# Tuning an antibody Fv against an Acetobacterium DUF1492 protein

The starting design was an antibody Fv seated against a largely helical surface of its target, a DUF1492 domain-containing protein from Acetobacterium. All structures and outcomes here are computed predictions, untested by experiment.

Target sequence: MQKQIRAEIEECVRERIRIKAFLDTVKMPKLRTVLQLTYIECLDVDEIAIRLDYCSRQIQRLQDQALDLLET

Starting design: VH: EVQLQQSGAELVRPGASVKLSCKASGYPFTRLFIHWVKQTPVHGLEWIGAIDPEIGKAVYNQKFKGKATLTADISSTTAYMELRSLTSEDSAVYFCISRAPGRIRDYWGQGTTLTVSS VL: DIVMTQSPSSLAVSAGEKVTLSCKSSQSLLDKFNQKNYLAWYQQKPGLSPTLLIYWASTRFSGVPDRFTGSGSGTDFTLTITSVQAEDLAVYYCKQSAGRTTFGGGTKLEIK

Modelled complex:
């Protein structure tokens, strides 16, 4: 039980360090916020929808838009 | 340890409303969202909605808008789901779920069986 | 919404046999940023709530026996159980979290 919870936290921390470096490069505040909630706070689409008062489809679209920036 | 204790089985008549509860323990209640799912033999697991206990805001699967209302009481660390205008199609097992960070782990309540019968 | 289709709907096998369960999604579940598929497998034994077996399509959750193996990427996913045991009697669900959470219809596994 406690080993599983610790492992989940440590994985999130490692990803957060990598993601913070990327977020410093994203200039659009809306995209940066979505990425922060997605990869730093580790919220799912429905939870992000609650926080940002957007529908889940809008959140998916913003996530896809942000990922397109990574591919260029 | 995270535990979600759901209220006991309910037998109700068509047209009534019922309020199901989900008592959380083992973590700071306002830090995690509470999700609700419906389980039937025909449809399997269906996501109903989620609530942020800190701010009291919820989102719903469109199929369940008007049927379900999600609330949370911070002082008792309990989430609630009210189902209104009950019909036999609302007979199901209902689970509450608390989602941990990292998108890996869900903590499931034990389920509440609702039977809607005349 | 992302539609999840599981097959078969049920099957019965003898202890010791290998089974393969299929889960297909209407959209890719692969996150291009982190290269993870947001697909999980859950086991629900009779009378109990679902428990996590596999996450990110192929990563076994802590304490899950080695006979459970997840595979696949994108839209096609498989749960394989090698040498099925009597305790594996359950319904198995796939779940996606790439969009609004949706589940597959489940596969009921019975042991002869």
């Amino acid at each position: 039980m406690q080993k599983q919870i610790r492992a989940e936290i440590e994985e999130c921390v490692r990803e957060r360090i990598r993601i913070k470096a990327f977020l410093d490069t994203v200039k659009m505040p809306k995209l940066r916020t979505v990425l922060q909630l997605t990869y730093i706070e580790c919220l799912d689409v429905d939870e992000i929808a609650i926080r940002l008062d957007y529908c889940s489809r809008q959140i998916q679209r913003l996530q896809d838009q942000a990922l397109d920036l990574l591919e260029t | 340890e995270v535990q979600l204790q759901q209220s006991g089985a309910e037998l109700v008549r068509p047209g009534a409303s019922v309020k199901l509860s989900c008592k959380a323990s083992g973590y700071p209640f306002t830090r995690l969202f509470i999700h609700w799912v419906k389980q039937t033999p025909v449809h399997g697991l269906e996501w109903i909605g989620a609530i942020d206990p800190e701010i009291g805001k919820a989102v719903y699967n469109q199929k369940f808008k008007g049927k379900a209302t999600l609330t949370a009481d911070i002082s008792s660390t309990t989430a609630y789901m009210e189902l209104r205008s009950l019909t036999s199609e609302d007979s199901a097992v209902y689970f509450c779920i608390s989602r941990a960070p990292g998108r890996i782990r869900d903590y499931w309540g034990q389920g509440t069986t609702l039977t809607v019968s005349s | 919404d992302i539609v999840m289709t599981q097959s078969p709907s049920s099957l019965a096998v003898s202890a010791g046999e290998k089974v393969t369960l299929s889960c297909k999604s209407s959209q890719s579940l692969l996150d291009k940023f982190n290269q993870k598929n947001y697909l999980a497998w859950y086991q629900q034994k009779p009378g109990l709530s679902p428990t996590l077996l596999i996450y990110w399509a192929s990563t076994r959750f802590s304490g899950v026996p080695d006979r459970f193996t997840g595979s696949g990427s994108g839209t096609d996913f498989t749960l394989t159980i090698t040498s099925v045991q009597a305790e594996d009697l359950a319904v198995y669900y796939c779940k996606q979290s790439a969009g609004r959470t949706t589940f597959g219809g489940g596969t009921k596994l019975e042991i002869k």

Binder residues are labelled heavy or light and numbered sequentially along each chain, not by an antibody scheme.

Heavy F33 lay against target E47, I50 and R51, and heavy H35 hydrogen-bonded to E47. Salt bridges joined heavy R99 to target D44 and E47, and heavy D52 to target R51. Light F33 nestled among target R18, I19, F22, Y39, L67 and L70. Beside it, light D31 hydrogen-bonded to target Y39, and light K32 paired with target E71.

Each candidate was made from the best design so far, called the template, and compared with it.

## 1. Heavy F33→L and I104→T

Heavy F33→L with I104→T greatly reduced predicted binding, and the starting design remained the template. The candidate could not be placed reliably on the target. Heavy I104 had made no lasting contact, so the loss of the ring covering target E47, I50 and R51 was the likelier cause.

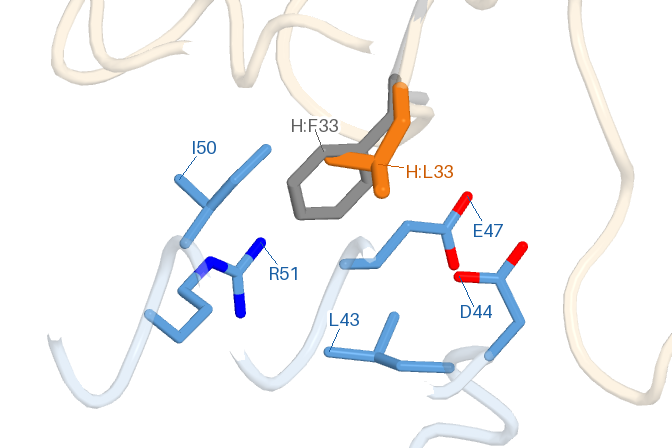
Heavy F33→L laid onto the template's pose near target E47, I50 and R51, with the old side chain gray, the new one orange and target residues blue. Throughout, dashed lines are the polar contacts of just the one model drawn; the text goes by what most predictions agree on, which may be fewer bonds.

## 2. Light F61→V

Light F61→V improved predicted binding and was carried forward. Neither phenylalanine nor the smaller valine at this CDR-L2 position touched the target consistently, so the contacts did not explain the gain.

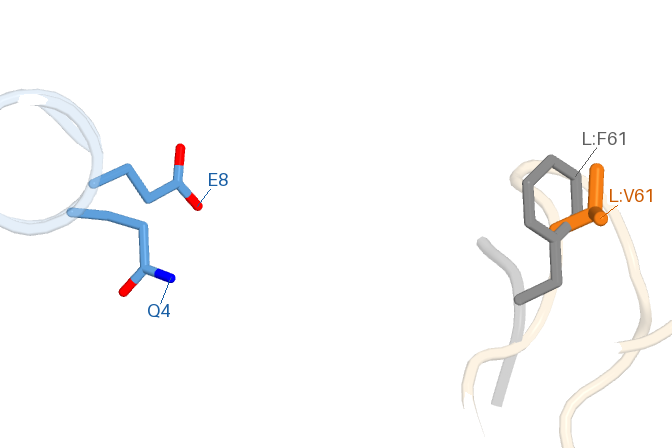
Light F61→V, shown with target Q4 and E8.

## 3. Heavy A58→L and G102→L, light T101→K

Predicted binding was sharply reduced by heavy A58→L and G102→L with light T101→K. No dependable pose emerged. In the template, heavy A58 grazed target I50, heavy G102 shared a backbone hydrogen bond with target C42, and light T101 hydrogen-bonded to target D46. Larger side chains may have crowded these close approaches.

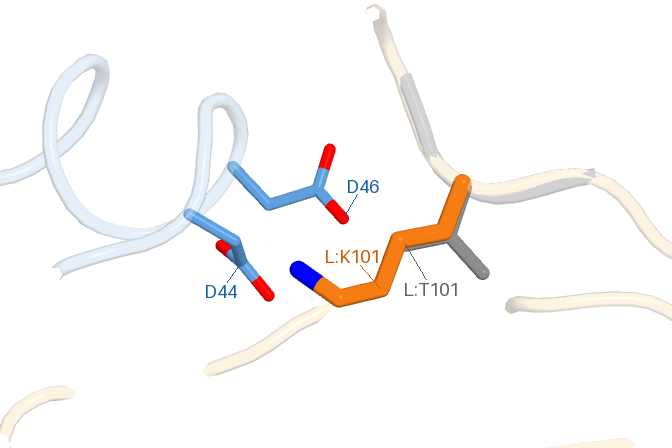
Light T101→K overlaid on the template's pose, beside target D44 and D46.

## 4. Heavy F33→K, D52→E and P101→R

Combining heavy F33→K, D52→E and P101→R left predicted binding much reduced and the pose uncertain. The mutations removed the ring lying on target L43, E47, I50 and R51, lengthened the acid paired with R51, and replaced a proline near target E41 and C42. Flexible charged chains were perhaps poor substitutes for rigid, nonpolar ones.

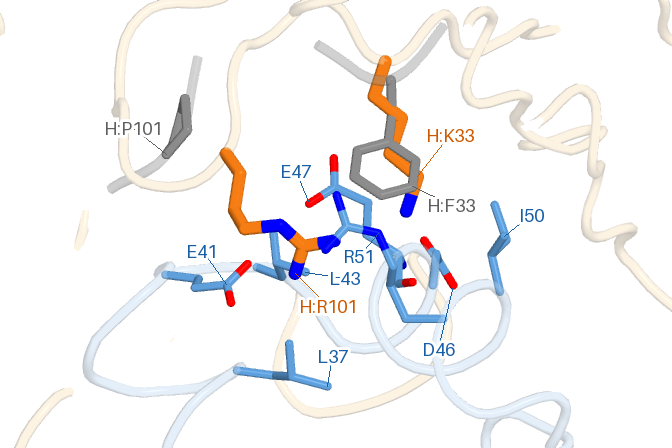
Heavy P101→R and F33→K placed on the template's pose, with target E41, L43, E47 and R51.

## 5. Heavy R99→N and R103→H, light K32→V

With heavy R99→N and R103→H plus light K32→V, predicted binding was reduced. Heavy H103 gained a hydrogen bond to target D44. However, heavy N99 only brushed target E47, where arginine had formed salt bridges to D44 and E47 and bonded to the C42 backbone. Light V32 also gave up the pairing with target E71. These losses probably outweighed the gain.

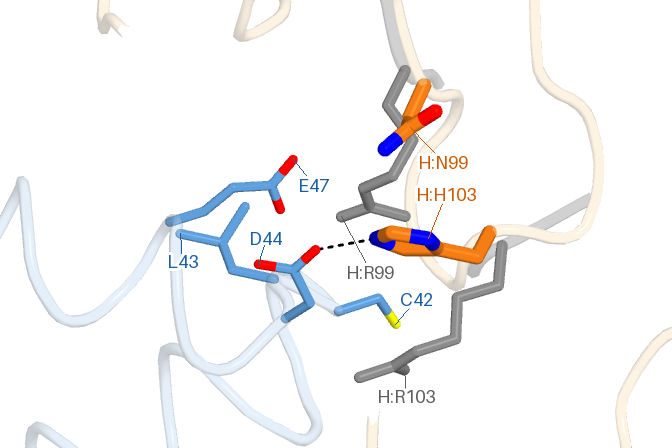
Heavy R99→N and R103→H beside target C42, L43, D44 and E47.

## 6. Heavy P101→G, light K32→S

Heavy P101→G and light K32→S together reduced predicted binding severely. The binder found no convincing placement. Serine could not reproduce lysine's salt bridge to target E71, while glycine may have loosened CDR-H3, where proline had only skimmed target E41 and C42. A residue can matter for loop shape while making little contact.

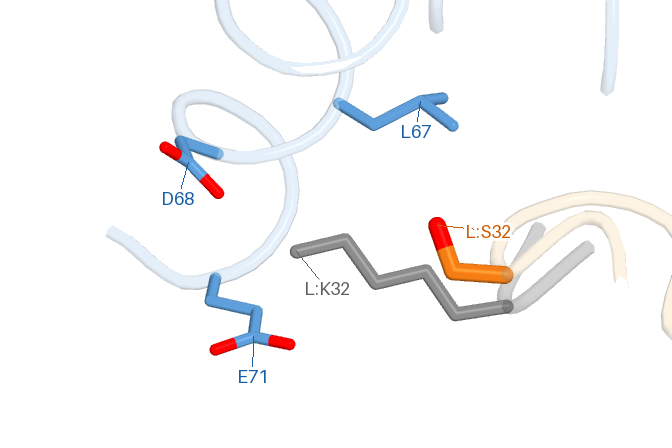
Light K32→S superimposed on the template's pose near target L67, D68 and E71.

## 7. Heavy P101→G, light N34→T and R100→G

The candidate carrying heavy P101→G with light N34→T and R100→G showed greatly reduced predicted binding. Its pose was unresolved. Previously, light N34 had grazed target R18 and Y39, and light R100 had rested on target S56. New glycines in both CDR3 loops may have added too much flexibility, although heavy P101→G was never tried alone.

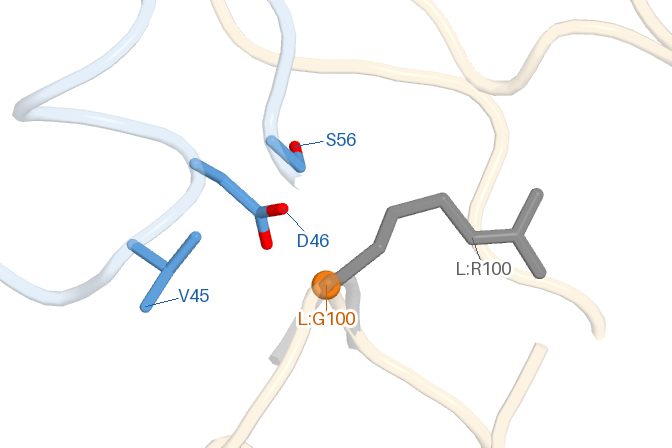
Light R100→G laid onto the template's pose, with target V45, D46 and S56.

## 8. Light D31→L, K32→S and G99→N

Light D31→L, K32→S and G99→N reduced predicted binding by a wide margin. Leucine still touched target Y39 but could not hydrogen-bond to it, and serine traded the target E71 salt bridge for a bond to the L70 backbone. Asparagine reached target D64 and L67, but the pose shifted and heavy D52 parted from target R51. The new contacts apparently did not repay the disruption.

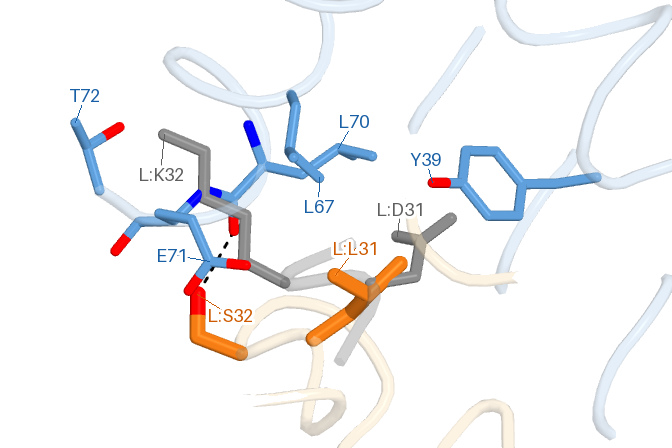
Light D31→L and K32→S near target Y39, L70 and E71, with the old binder laid onto the new pose.

## 9. Heavy D52→L, light R100→S

Predicted binding improved with heavy D52→L and light R100→S, and both entered the template. Leucine exchanged the salt bridge to target R51 for nonpolar contact with I50. Serine hydrogen-bonded to target D46, whereas arginine had leaned on S56.

Heavy K57 and V59 also settled against target D53 and D46, respectively, while heavy R99 let go of target D44. Closer fit seemed to compensate for the lost salt bridges, though neither mutation could be credited separately.

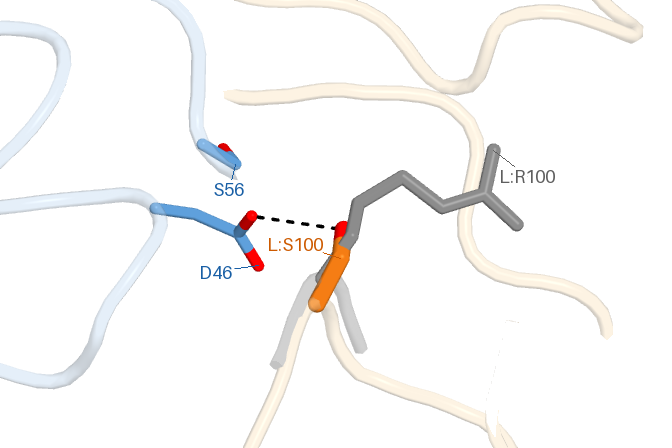
Light R100→S with target D46 and S56.

## 10. Heavy F33→R and A50→I, light G99→Y

After heavy F33→R and A50→I with light G99→Y, predicted binding was strongly reduced. Arginine formed a salt bridge to target E47, but lost the ring's contacts with L43 and I50 and sat near the like-charged R51. Heavy H35 also lost hold of target E47. Isoleucine added little, and tyrosine's contact with target Q60 was apparently insufficient compensation.

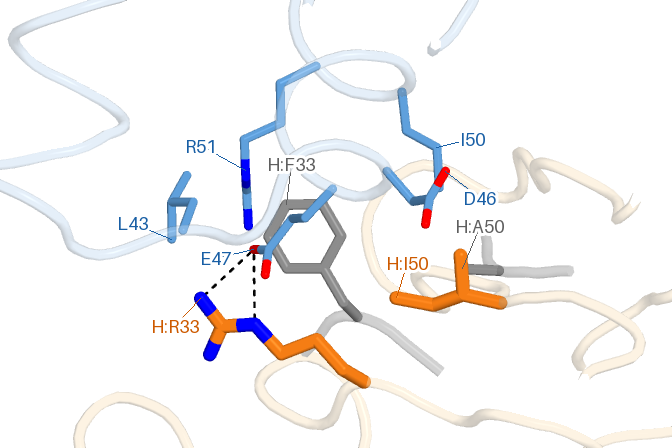
Heavy F33→R and A50→I among target L43, D46, E47, I50 and R51.

## 11. Light N34→K, V61→E and S97→T

Light N34→K, V61→E and S97→T improved predicted binding, giving a new template. Where asparagine had made only glancing contact, lysine formed a salt bridge with target E15 and lay along Y39, a good use of its charged tip and long stem. Threonine met target D44, while light E61 made no stable contact. Hydrogen bonds also appeared from light Q27 to target Q60 and from light T101 to target D46. The gain belonged to the combination.

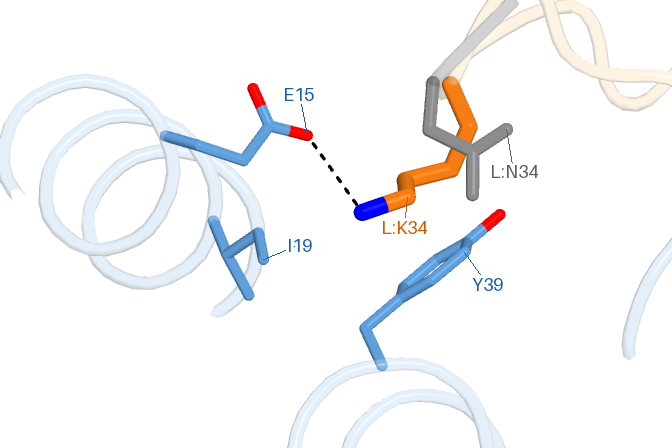
Light N34→K beside target E15, I19 and Y39.

## 12. Heavy R99→Y, light Y38→L and T97→A

Heavy R99→Y with light Y38→L and T97→A reduced predicted binding. The uncharged tyrosine kept neither the salt bridge to target E47 nor the bond to the C42 backbone. Both smaller light-chain residues fell out of contact, and hydrogen bonds from light Q27 and T101 to target Q60 and D46 disappeared. As in candidate 5, this suggested that the acidic patch suited arginine.

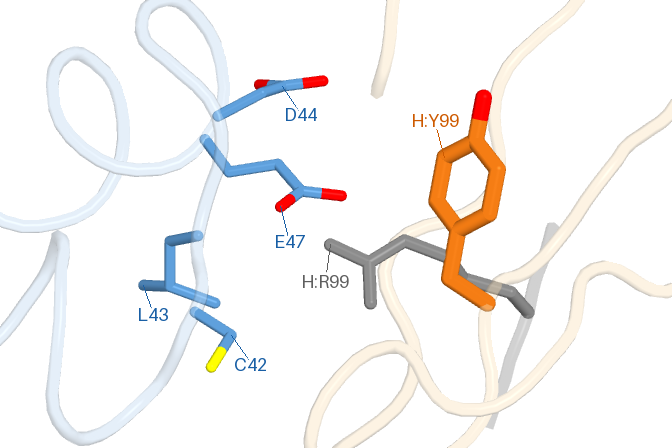
Heavy R99→Y with target C42, L43, D44 and E47.

## 13. Light D31→A

On its own, light D31→A greatly reduced predicted binding. Aspartate had pressed against target Y39 and hydrogen-bonded to it, whereas alanine scarcely reached it. Light F33 also lost contact with target R18. Since leucine in candidate 8 had kept contact without the bond and also fared poorly, the polar group probably mattered more than bulk.

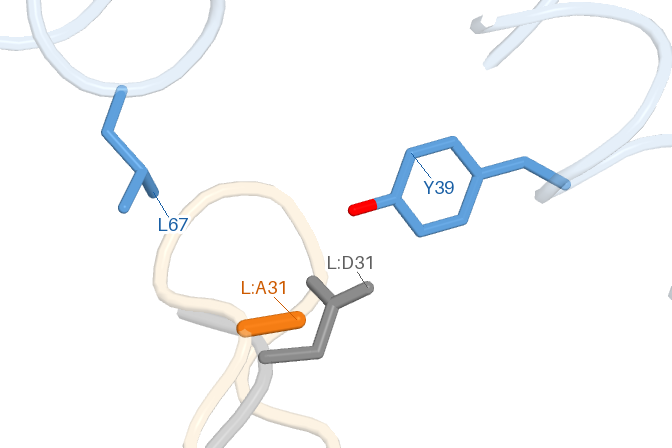
Light D31→A near target Y39 and L67.

## 14. Heavy F33→V and L52→F, light K32→Y

Predicted binding was much reduced by heavy F33→V and L52→F with light K32→Y. Of the old ring's target partners, valine retained only E47, and the new phenylalanine merely skimmed I50 and R51. Tyrosine rested on target L70 instead of E71, while heavy H35 and R99 lost their hydrogen bonds to target E47 and C42. A nearby ring apparently could not stand in for heavy F33.

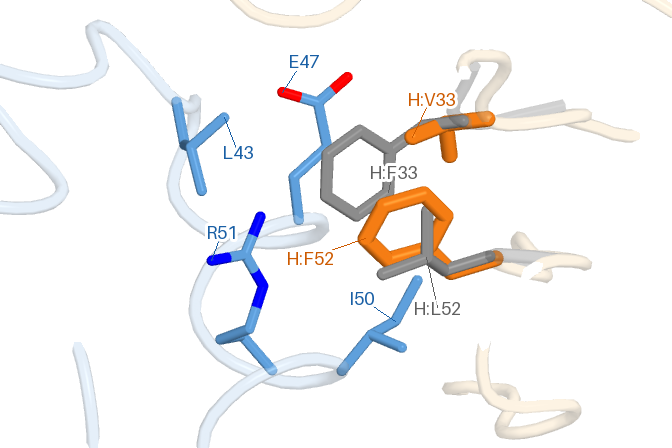
Heavy F33→V and L52→F with target L43, E47, I50 and R51.

## 15. Heavy F33→I, light G99→Q

Pairing heavy F33→I with light G99→Q sharply reduced predicted binding. Glutamine gained a hydrogen bond to target Q60, but light T101 lost its bonds to target D46. Isoleucine, like valine, held only target E47, suggesting that hydrophobicity could not replace the ring's breadth.

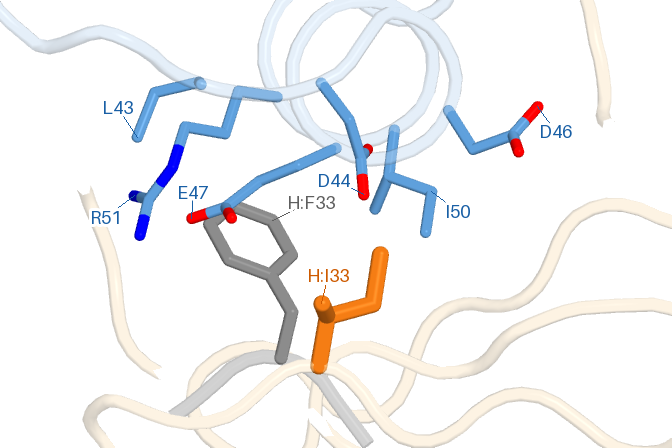
Heavy F33→I beside target L43, E47, I50 and R51.

## The resulting design and what the target wants

Candidate 11 was the best overall, with predicted binding greatly improved over the start and a confidently modelled interface. It carried heavy D52→L and light N34→K, F61→E (by way of valine), S97→T and R100→S.

Final design: VH: EVQLQQSGAELVRPGASVKLSCKASGYPFTRLFIHWVKQTPVHGLEWIGAILPEIGKAVYNQKFKGKATLTADISSTTAYMELRSLTSEDSAVYFCISRAPGRIRDYWGQGTTLTVSS VL: DIVMTQSPSSLAVSAGEKVTLSCKSSQSLLDKFKQKNYLAWYQQKPGLSPTLLIYWASTRESGVPDRFTGSGSGTDFTLTITSVQAEDLAVYYCKQTAGSTTFGGGTKLEIK

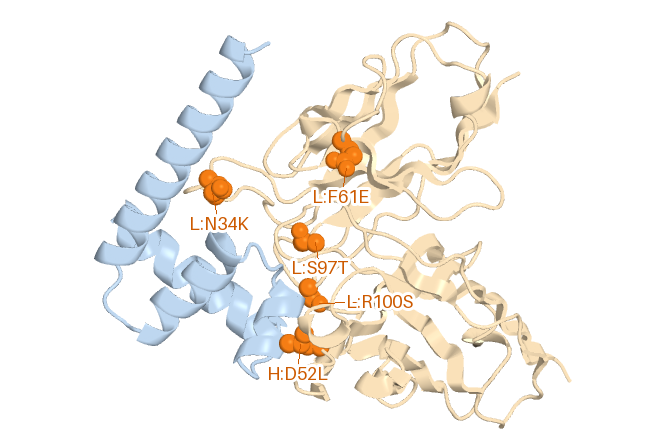
The whole final complex, with the target pale blue, the binder pale orange and side chains that differ from the start as orange spheres.

The predictions favor an aromatic anchor on each chain: heavy F33 across target L43, E47, I50 and R51, and light F33, which was never varied, among target R18, I19, F22, Y39 and L70. Nonpolar heavy L52 and V59 suit target I50.

Around these anchors, they favor closely matched polar partners. The clearest case is light D31 bonding to target Y39. The target's acids are met by cations or hydrogen-bond donors: heavy H35 and R99 at E47, light S100 and T101 at D46, light K34 at E15, and heavy K57 at D53.

They disfavor stripping the polar group from light D31. On the less direct evidence of combined mutations, they also disfavor aliphatic or positively charged replacements for heavy F33, removing heavy R99, heavy P101 or light K32, and enlarging light G99. A new contact is best judged alongside whatever it displaces.